The binder covered a largely helical surface of the ECF RNA polymerase sigma factor SigW, where nonpolar side chains lay among charged ones. It was a minibinder of 65 residues. All structures and binding changes described here were computed, and none was checked by measurement.

Target sequence: MTVTREPRLGEPPPGETADRPERPDRGEAIDFDGLYHAHFRSLTLQLAAYCGDLSQAQDLVQEAFCRAFARWSRVSRYDDPVAWVRRVAWNLATSRWRRLRTAQSWLHRQREEHVPGPGPDRVALTAALAQLPTPQRRAVVLHYLADLSVVQIAEQEGVPEGTVKSWLHRGRAALAAQLTTTNEVNHHD

Starting binder sequence: MSEALKEHIEILRKDFKERGIKTAEERKKYIKAYLRRVQRATGKITPDDFAIKVFPLQIVLPAED

Modelled complex:
Amino acid sequence: MTVTREPRLGEPPPGETADRPERPDRGEAIDFDGLYHAHFRSLTLQLAAYCGDLSQAQDLVQEAFCRAFARWSRVSRYDDPVAWVRRVAWNLATSRWRRLRTAQSWLHRQREEHVPGPGPDRVALTAALAQLPTPQRRAVVLHYLADLSVVQIAEQEGVPEGTVKSWLHRGRAALAAQLTTTNEVNHHD
Amino acid sequence: MSEALKEHIEILRKDFKERGIKTAEERKKYIKAYLRRVQRATGKITPDDFAIKVFPLQIVLPAED
Repeated sequence: MTVTREPRLGEPPPGETADRPERPDRGEAIDFDGLYHAHFRSLTLQLAAYCGDLSQAQDLVQEAFCRAFARWSRVSRYDDPVAWVRRVAWNLATSRWRRLRTAQSWLHRQREEHVPGPGPDRVALTAALAQLPTPQRRAVVLHYLADLSVVQIAEQEGVPEGTVKSWLHRGRAALAAQLTTTNEVNHHD
Repeated sequence: MSEALKEHIEILRKDFKERGIKTAEERKKYIKAYLRRVQRATGKITPDDFAIKVFPLQIVLPAED
């Protein structure tokens, strides 16, 4: 039940030992608390739409930020620290796919999750997203919810841009057909 | 899909046609501006829900490619 070692984002350079956010440039240009508060909820929303479980999404994003904190001196110097955190969170969610199959330990935690569900729109969107194959679902969420470009998604996922374009095309079309068919029938009849 | 979402789609399709909003970039910006107007007028869209409300509109109302 307990999680063994999480696969790490493929970022740790050799020789890095201690990343402490107390160096002079830690709080001046890129502040961990500022990054956390600016991005925690949006990242959680993206992952919740992907995985269908708000509590799990919160835990994954929290873990990603914890890893960023432990490495803050390095992470704060990257061109886009939030991209680093997002990549870690999505990698955890992806490797969590295998652990989600053993995720009955997460279900044991459901008693502590009492966040009121979002309105019918979020429930419907999450259900529609769940119908998509995993690569298409991931691409659609990253592109439409996280506002990543095709290039950025390709970079994050380690795949060619053409692959991302194919995922987005198929994923968007399937999602639109599902949403539009229900909508069109009710609207015009 | 909620009745509110269906109503938004109807309004946006009409606006796109009437105002000549055709490109993907123009439509994306218009949808966001529209929902911000709805948010201001009703107060019913929390900041946390904004992206969730925008997403299906972008899916269902794509520009021509």

Each mutant was made from, and compared with, the best design up to that point, called the template. Edited residues always belong to the binder.

## Mutant 1: position 60

The first edit put glutamine in place of Val60, which lay in the binder's third helix against the target's Leu179. It was predicted to weaken binding greatly. The mutant could not be placed reliably on the target, so its contacts were unknown. A longer, polar side chain was probably a poor partner for leucine.

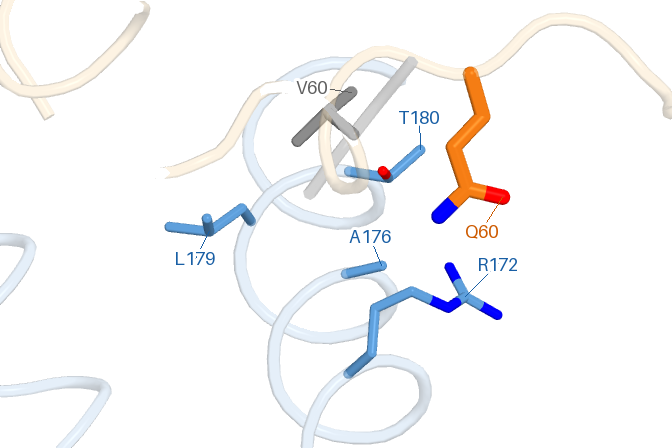
Glutamine in place of Val60, overlaid on the template's pose near target Arg172, Ala176, Leu179 and Thr180, with the old side chain gray, the new one orange and target residues blue. Here and below, any dashes link polar atoms that lie close in one sampled model; the discussion ignores those that don't recur across predictions.

## Mutant 2: positions 2, 10 and 55

This mutant carried asparagine in place of Ser2, aspartate in place of Glu10 and tyrosine in place of Phe55. Ser2, in the opening loop, had hydrogen-bonded to the target's Asp121, while Glu10, in the first helix, had no steady partner. Phe55, in the third helix, had nestled among the target's Leu125, Leu129, Val140, Tyr144, Leu145 and Leu175.

Predicted affinity was lower. The binding position became uncertain, and this mutant alone could not show which edit was responsible.

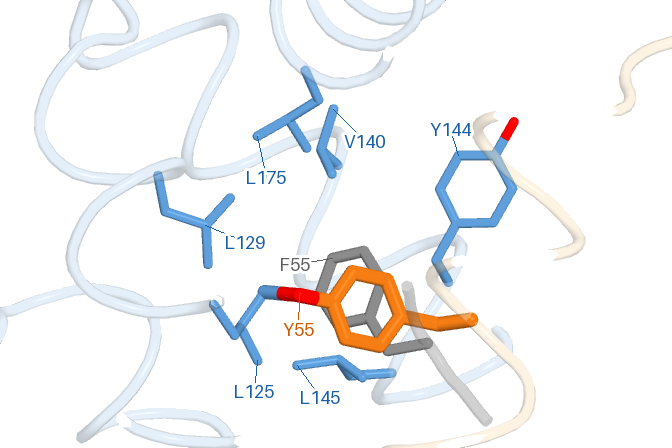
Tyrosine in place of Phe55, with target Leu125, Leu129, Val140, Tyr144, Leu145 and Leu175.

## Mutant 3: position 55

Tyrosine in place of Phe55 was next tried alone, adding only a hydroxyl group to the ring in that nonpolar pocket. This too was predicted to weaken binding, and no dependable pose emerged. The hydroxyl may have crowded the pocket or been buried without a hydrogen-bond partner. Tyrosine was thus enough to account for the previous loss, although the other two edits were not shown to be harmless.

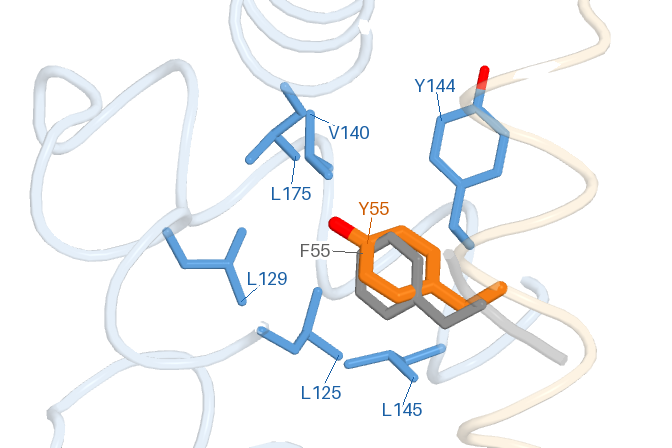
Tyrosine in place of Phe55 amid target Leu125, Leu129, Val140, Tyr144, Leu145 and Leu175.

## Mutant 4: position 55

Asparagine in place of Phe55 exchanged the ring in the same pocket for a small amide. Predicted affinity fell sharply, and the complex could not be modelled with confidence. Asparagine would probably leave space unfilled and give up hydrogen bonds to water with nothing to replace them.

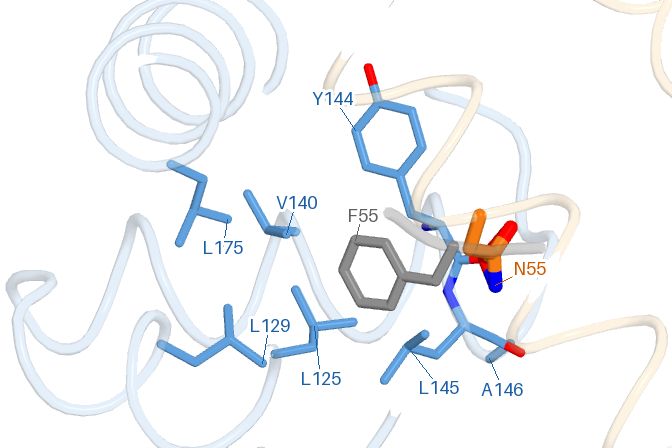
Asparagine in place of Phe55, with surrounding target residues including Leu125, Val140, Tyr144 and Leu145.

## Mutant 5: position 62

The edit was glutamate in place of Pro62, a third-helix residue that only grazed the target's Arg172. Predicted affinity was essentially unchanged, and the template was kept. Glu62 hydrogen-bonded to the target's Tyr144 and rested against Arg172, while the binder's Met1 lost contact with the target's Asn183. Polar contacts at an interface edge compete with water, which may explain the lack of gain.

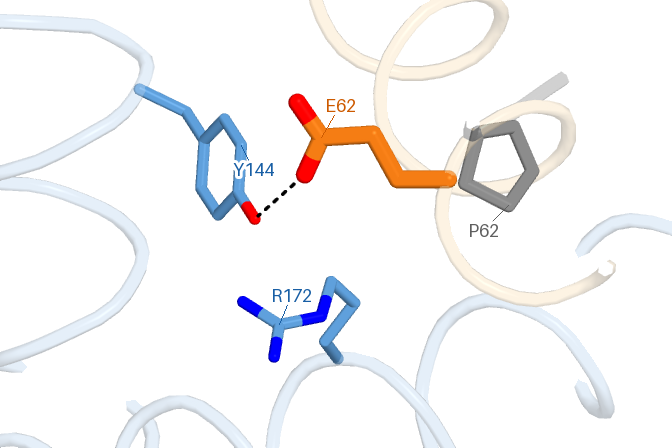
Glutamate in place of Pro62, beside target Tyr144 and Arg172.

## Mutant 6: position 53

Lys53, in the third helix, formed a salt bridge with the target's Asp121. With asparagine in place of Lys53, predicted binding stayed about the same, and the edit was not retained. Asn53 made no lasting contact with the target, which suggested that the bridge had contributed little.

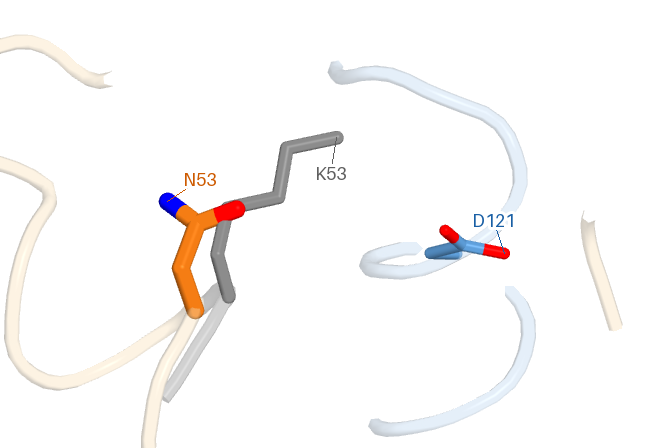
Asparagine in place of Lys53, near target Asp121.

## Mutant 7: positions 10, 52 and 59

Three edits came together: lysine in place of Glu10, arginine in place of Ile52 and valine in place of Ile59. Glu10 had no regular target contact. In the third helix, Ile52 lay against the target's Arg122 and Leu125, and Ile59 against its Tyr144, Arg172, Leu175 and Ala176.

The combination was predicted to weaken binding severely and left the pose unresolved. Arg52 would have brought a positive charge beside Arg122, and Val59 would have covered less nonpolar surface. Either was a plausible cause, but no edit was tested separately.

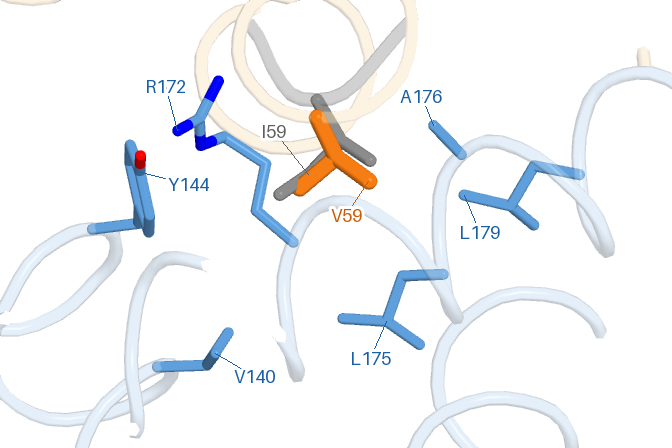
Valine in place of Ile59, with nearby target residues including Tyr144, Arg172, Leu175 and Ala176.

## Mutant 8: positions 6, 28 and 59

This mutant had glutamine in place of Lys6, histidine in place of Lys28 and methionine in place of Ile59. Lys6, in the first helix, had touched the target's Asn183, and Lys28, in the second, had no steady contact. Ile59 had occupied the patch around the target's Tyr144 and Leu175.

Predicted affinity dropped, and no trustworthy arrangement of the complex was found. The patch may have suited isoleucine's branched shape, but the accompanying edits left that uncertain.

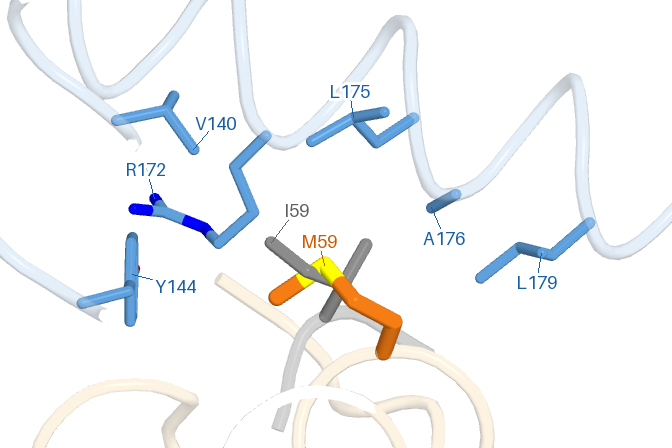
Methionine in place of Ile59, facing target Val140, Tyr144, Arg172, Leu175, Ala176 and Leu179.

## Mutant 9: position 7

Arginine in place of Glu7 reversed the charge of a first-helix residue with no steady hold on the target. It made no appreciable difference to predicted affinity, so the template stood. Arg7 also found no partner, and the position was probably too far from the target for its charge to matter.

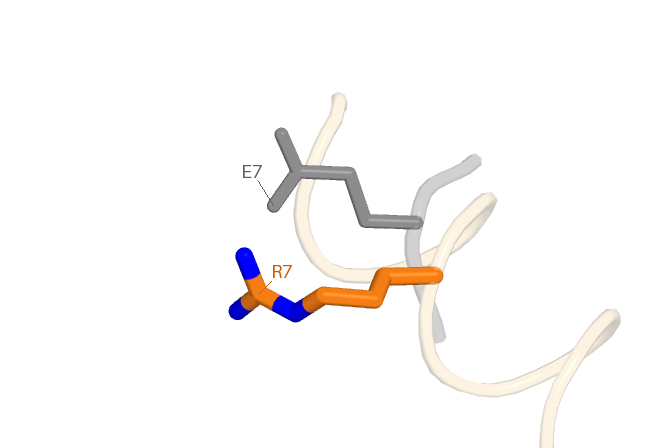
Arginine in place of Glu7, with no target residue close enough to be drawn.

## Mutant 10: position 9

Alanine in place of Ile9 shortened a first-helix side chain that just brushed the target's Asn183. Predicted affinity was much lower, and the binder had no well-defined position on the target. So slight a contact did not explain the loss. Ile9 may instead have helped hold the binder's own helices together.

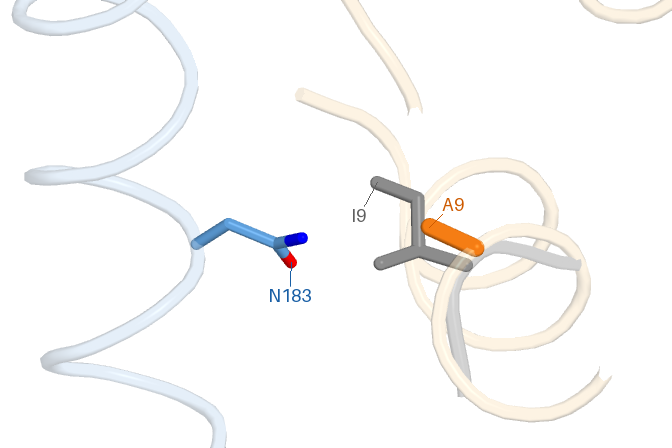
Alanine in place of Ile9, overlaid on the template's pose near target Asn183.

## Mutant 11: position 55

Methionine in place of Phe55 put a flexible chain where the ring had met the target's leucines, Val140 and Tyr144. The edit was predicted to strengthen binding greatly, and this mutant became the template.

Met55 kept contact with the target's Leu125, Val140, Tyr144 and Leu145, but not with Leu129 or Leu175. Elsewhere, the binder's Lys28 gained a hydrogen bond to the target's His143, and Ile59 gained a backbone hydrogen bond to the target's Arg172. Methionine lacks the polar groups of tyrosine and asparagine and is more pliable than phenylalanine, so it may have let the whole helix settle better. Fit seemed to matter more than how many residues the side chain touched.

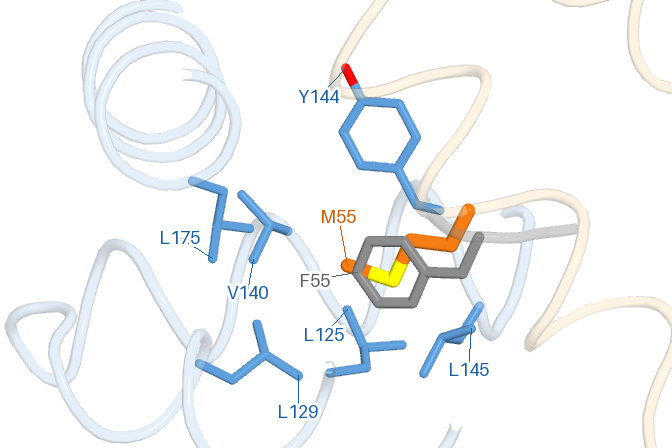
Methionine in place of Phe55, among target Leu125, Leu129, Val140, Tyr144, Leu145 and Leu175.

## Mutant 12: position 60

Glutamine in place of Val60 was tried on the Met55 template, where the valine touched the target's Leu179 and Thr180. Once more, predicted affinity was far lower. This time the contacts could be read: Gln60 still met Leu179 but no longer Thr180. The same result on both templates suggested that the site preferred a compact, nonpolar side chain.

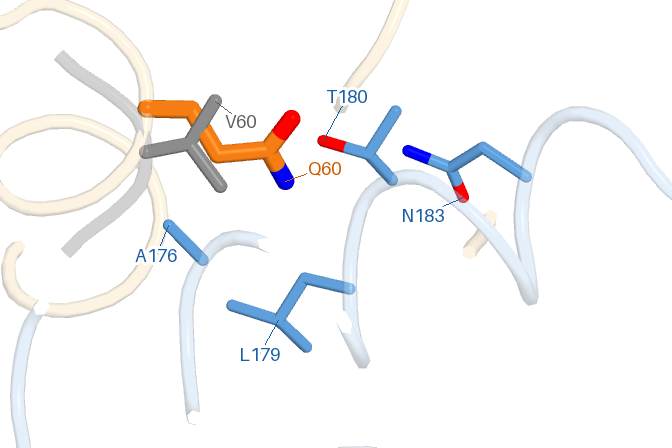
Glutamine in place of Val60, near target Ala176, Leu179, Thr180 and Asn183.

## Mutant 13: position 5

The edit was methionine in place of Leu5, a first-helix residue without a consistent target contact. Predicted binding was little altered, and leucine was kept. Met5 only skimmed the target's Asp121, probably burying too little surface to help.

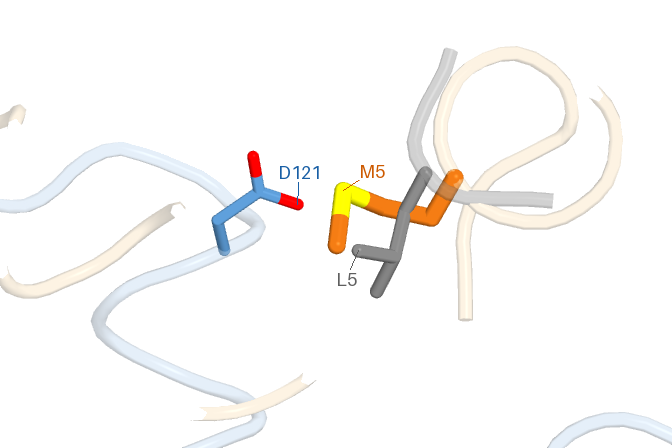
Methionine in place of Leu5, beside target Asp121.

## Mutant 14: positions 48, 56 and 62

The third helix received glutamate in place of Asp48, isoleucine in place of Pro56 and aspartate in place of Pro62. Asp48 had formed a salt bridge with the target's Arg41, Pro56 had scarcely reached its Leu179, and Pro62 now rested on its Arg172. Together the edits were predicted to strengthen binding by a wide margin, and all three entered the template.

Glu48 kept the bridge and also reached the target's Leu45. Ile56 packed against the target's Asp121, Leu125 and Leu179, whereas Asp62 only grazed Tyr144 and Arg172. The binder's Ser2 gained hydrogen bonds to Asp121, and Leu5 came to lie against that same target residue. The binder lost the contacts of Met1, Lys28 and Ile52 with the target's Asn183, His143 and Leu145, respectively.

Ile56 may have filled a nonpolar gap, and removing prolines, which lack a backbone hydrogen-bond donor, may have steadied the helix. No single edit could be given the credit.

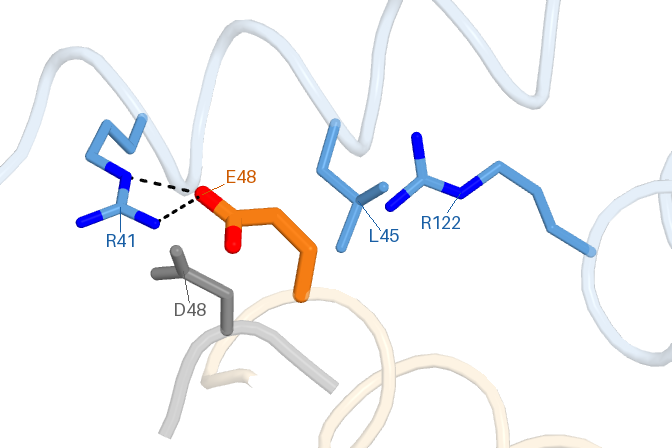
Glutamate in place of Asp48, with target Arg41, Leu45 and Arg122.

## Mutant 15: positions 49, 53 and 62

This mutant combined glutamate in place of Asp49, methionine in place of Lys53 and glutamate in place of Asp62, all in the third helix. Asp49 and Lys53 had formed salt bridges with the target's Arg122 and Asp121, respectively, and Asp62 had lightly touched its Tyr144 and Arg172.

Predicted affinity was about level with that of the template, which was retained. Glu49 had no steady contact, Met53 hardly reached Asp121, and Glu62 hydrogen-bonded to Tyr144 and lay against Arg172. Gains and losses might have cancelled, but mutants 5 and 6 suggested that at least positions 62 and 53 were simply tolerant.

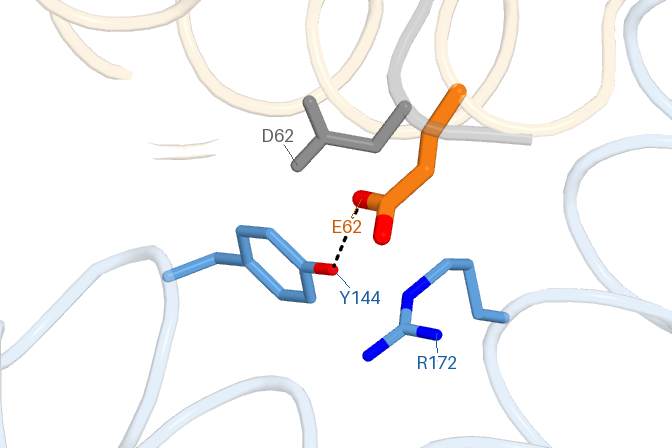
Glutamate in place of Asp62, next to target Tyr144 and Arg172.

## The resulting design

The best design overall was mutant 14, carrying Glu48, Met55, Ile56 and Asp62. Its interface was modelled with confidence, and its predicted affinity was far higher than that of the starting binder.

Final binder sequence: MSEALKEHIEILRKDFKERGIKTAEERKKYIKAYLRRVQRATGKITPEDFAIKVMILQIVLDAED

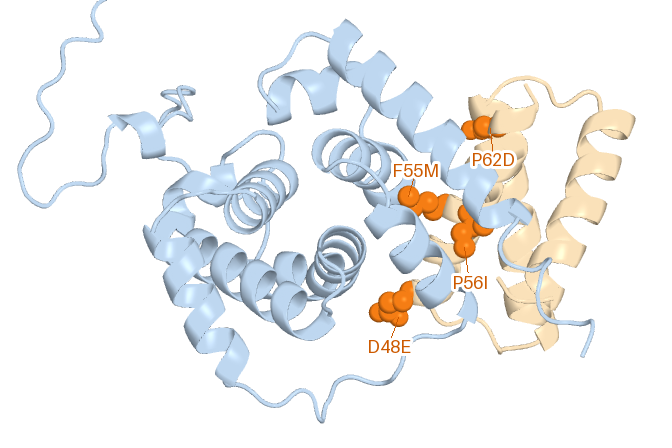
The final complex, with the target pale blue, the binder pale orange and the side chains that differ from the start as orange spheres.

## What this target wants from a binder

The predictions favored a nonpolar face on the binder's third helix. The clearest preference was at position 55, for flexible methionine against the target's Leu125, Val140, Tyr144 and Leu145. Compact valine suited position 60, beside the target's Thr180. Isoleucines completed the face, with 52 and 56 against the target's Leu125 and 59 against its Tyr144, Leu175 and Ala176, although these positions were only edited in combinations.

Around that core, the binder's Glu48 paired with the target's Arg41, Lys28 and Lys32 with its Asp147, and Ser2 with its Asp121. The salt bridges from binder positions 49 and 53 appeared dispensable, and extra polar contact at position 62 brought no evident gain. The predictions argued against tyrosine or asparagine at 55, glutamine at 60 and trimming Ile9 to alanine, and, less certainly, against a positive charge at 52 or replacing Ile59.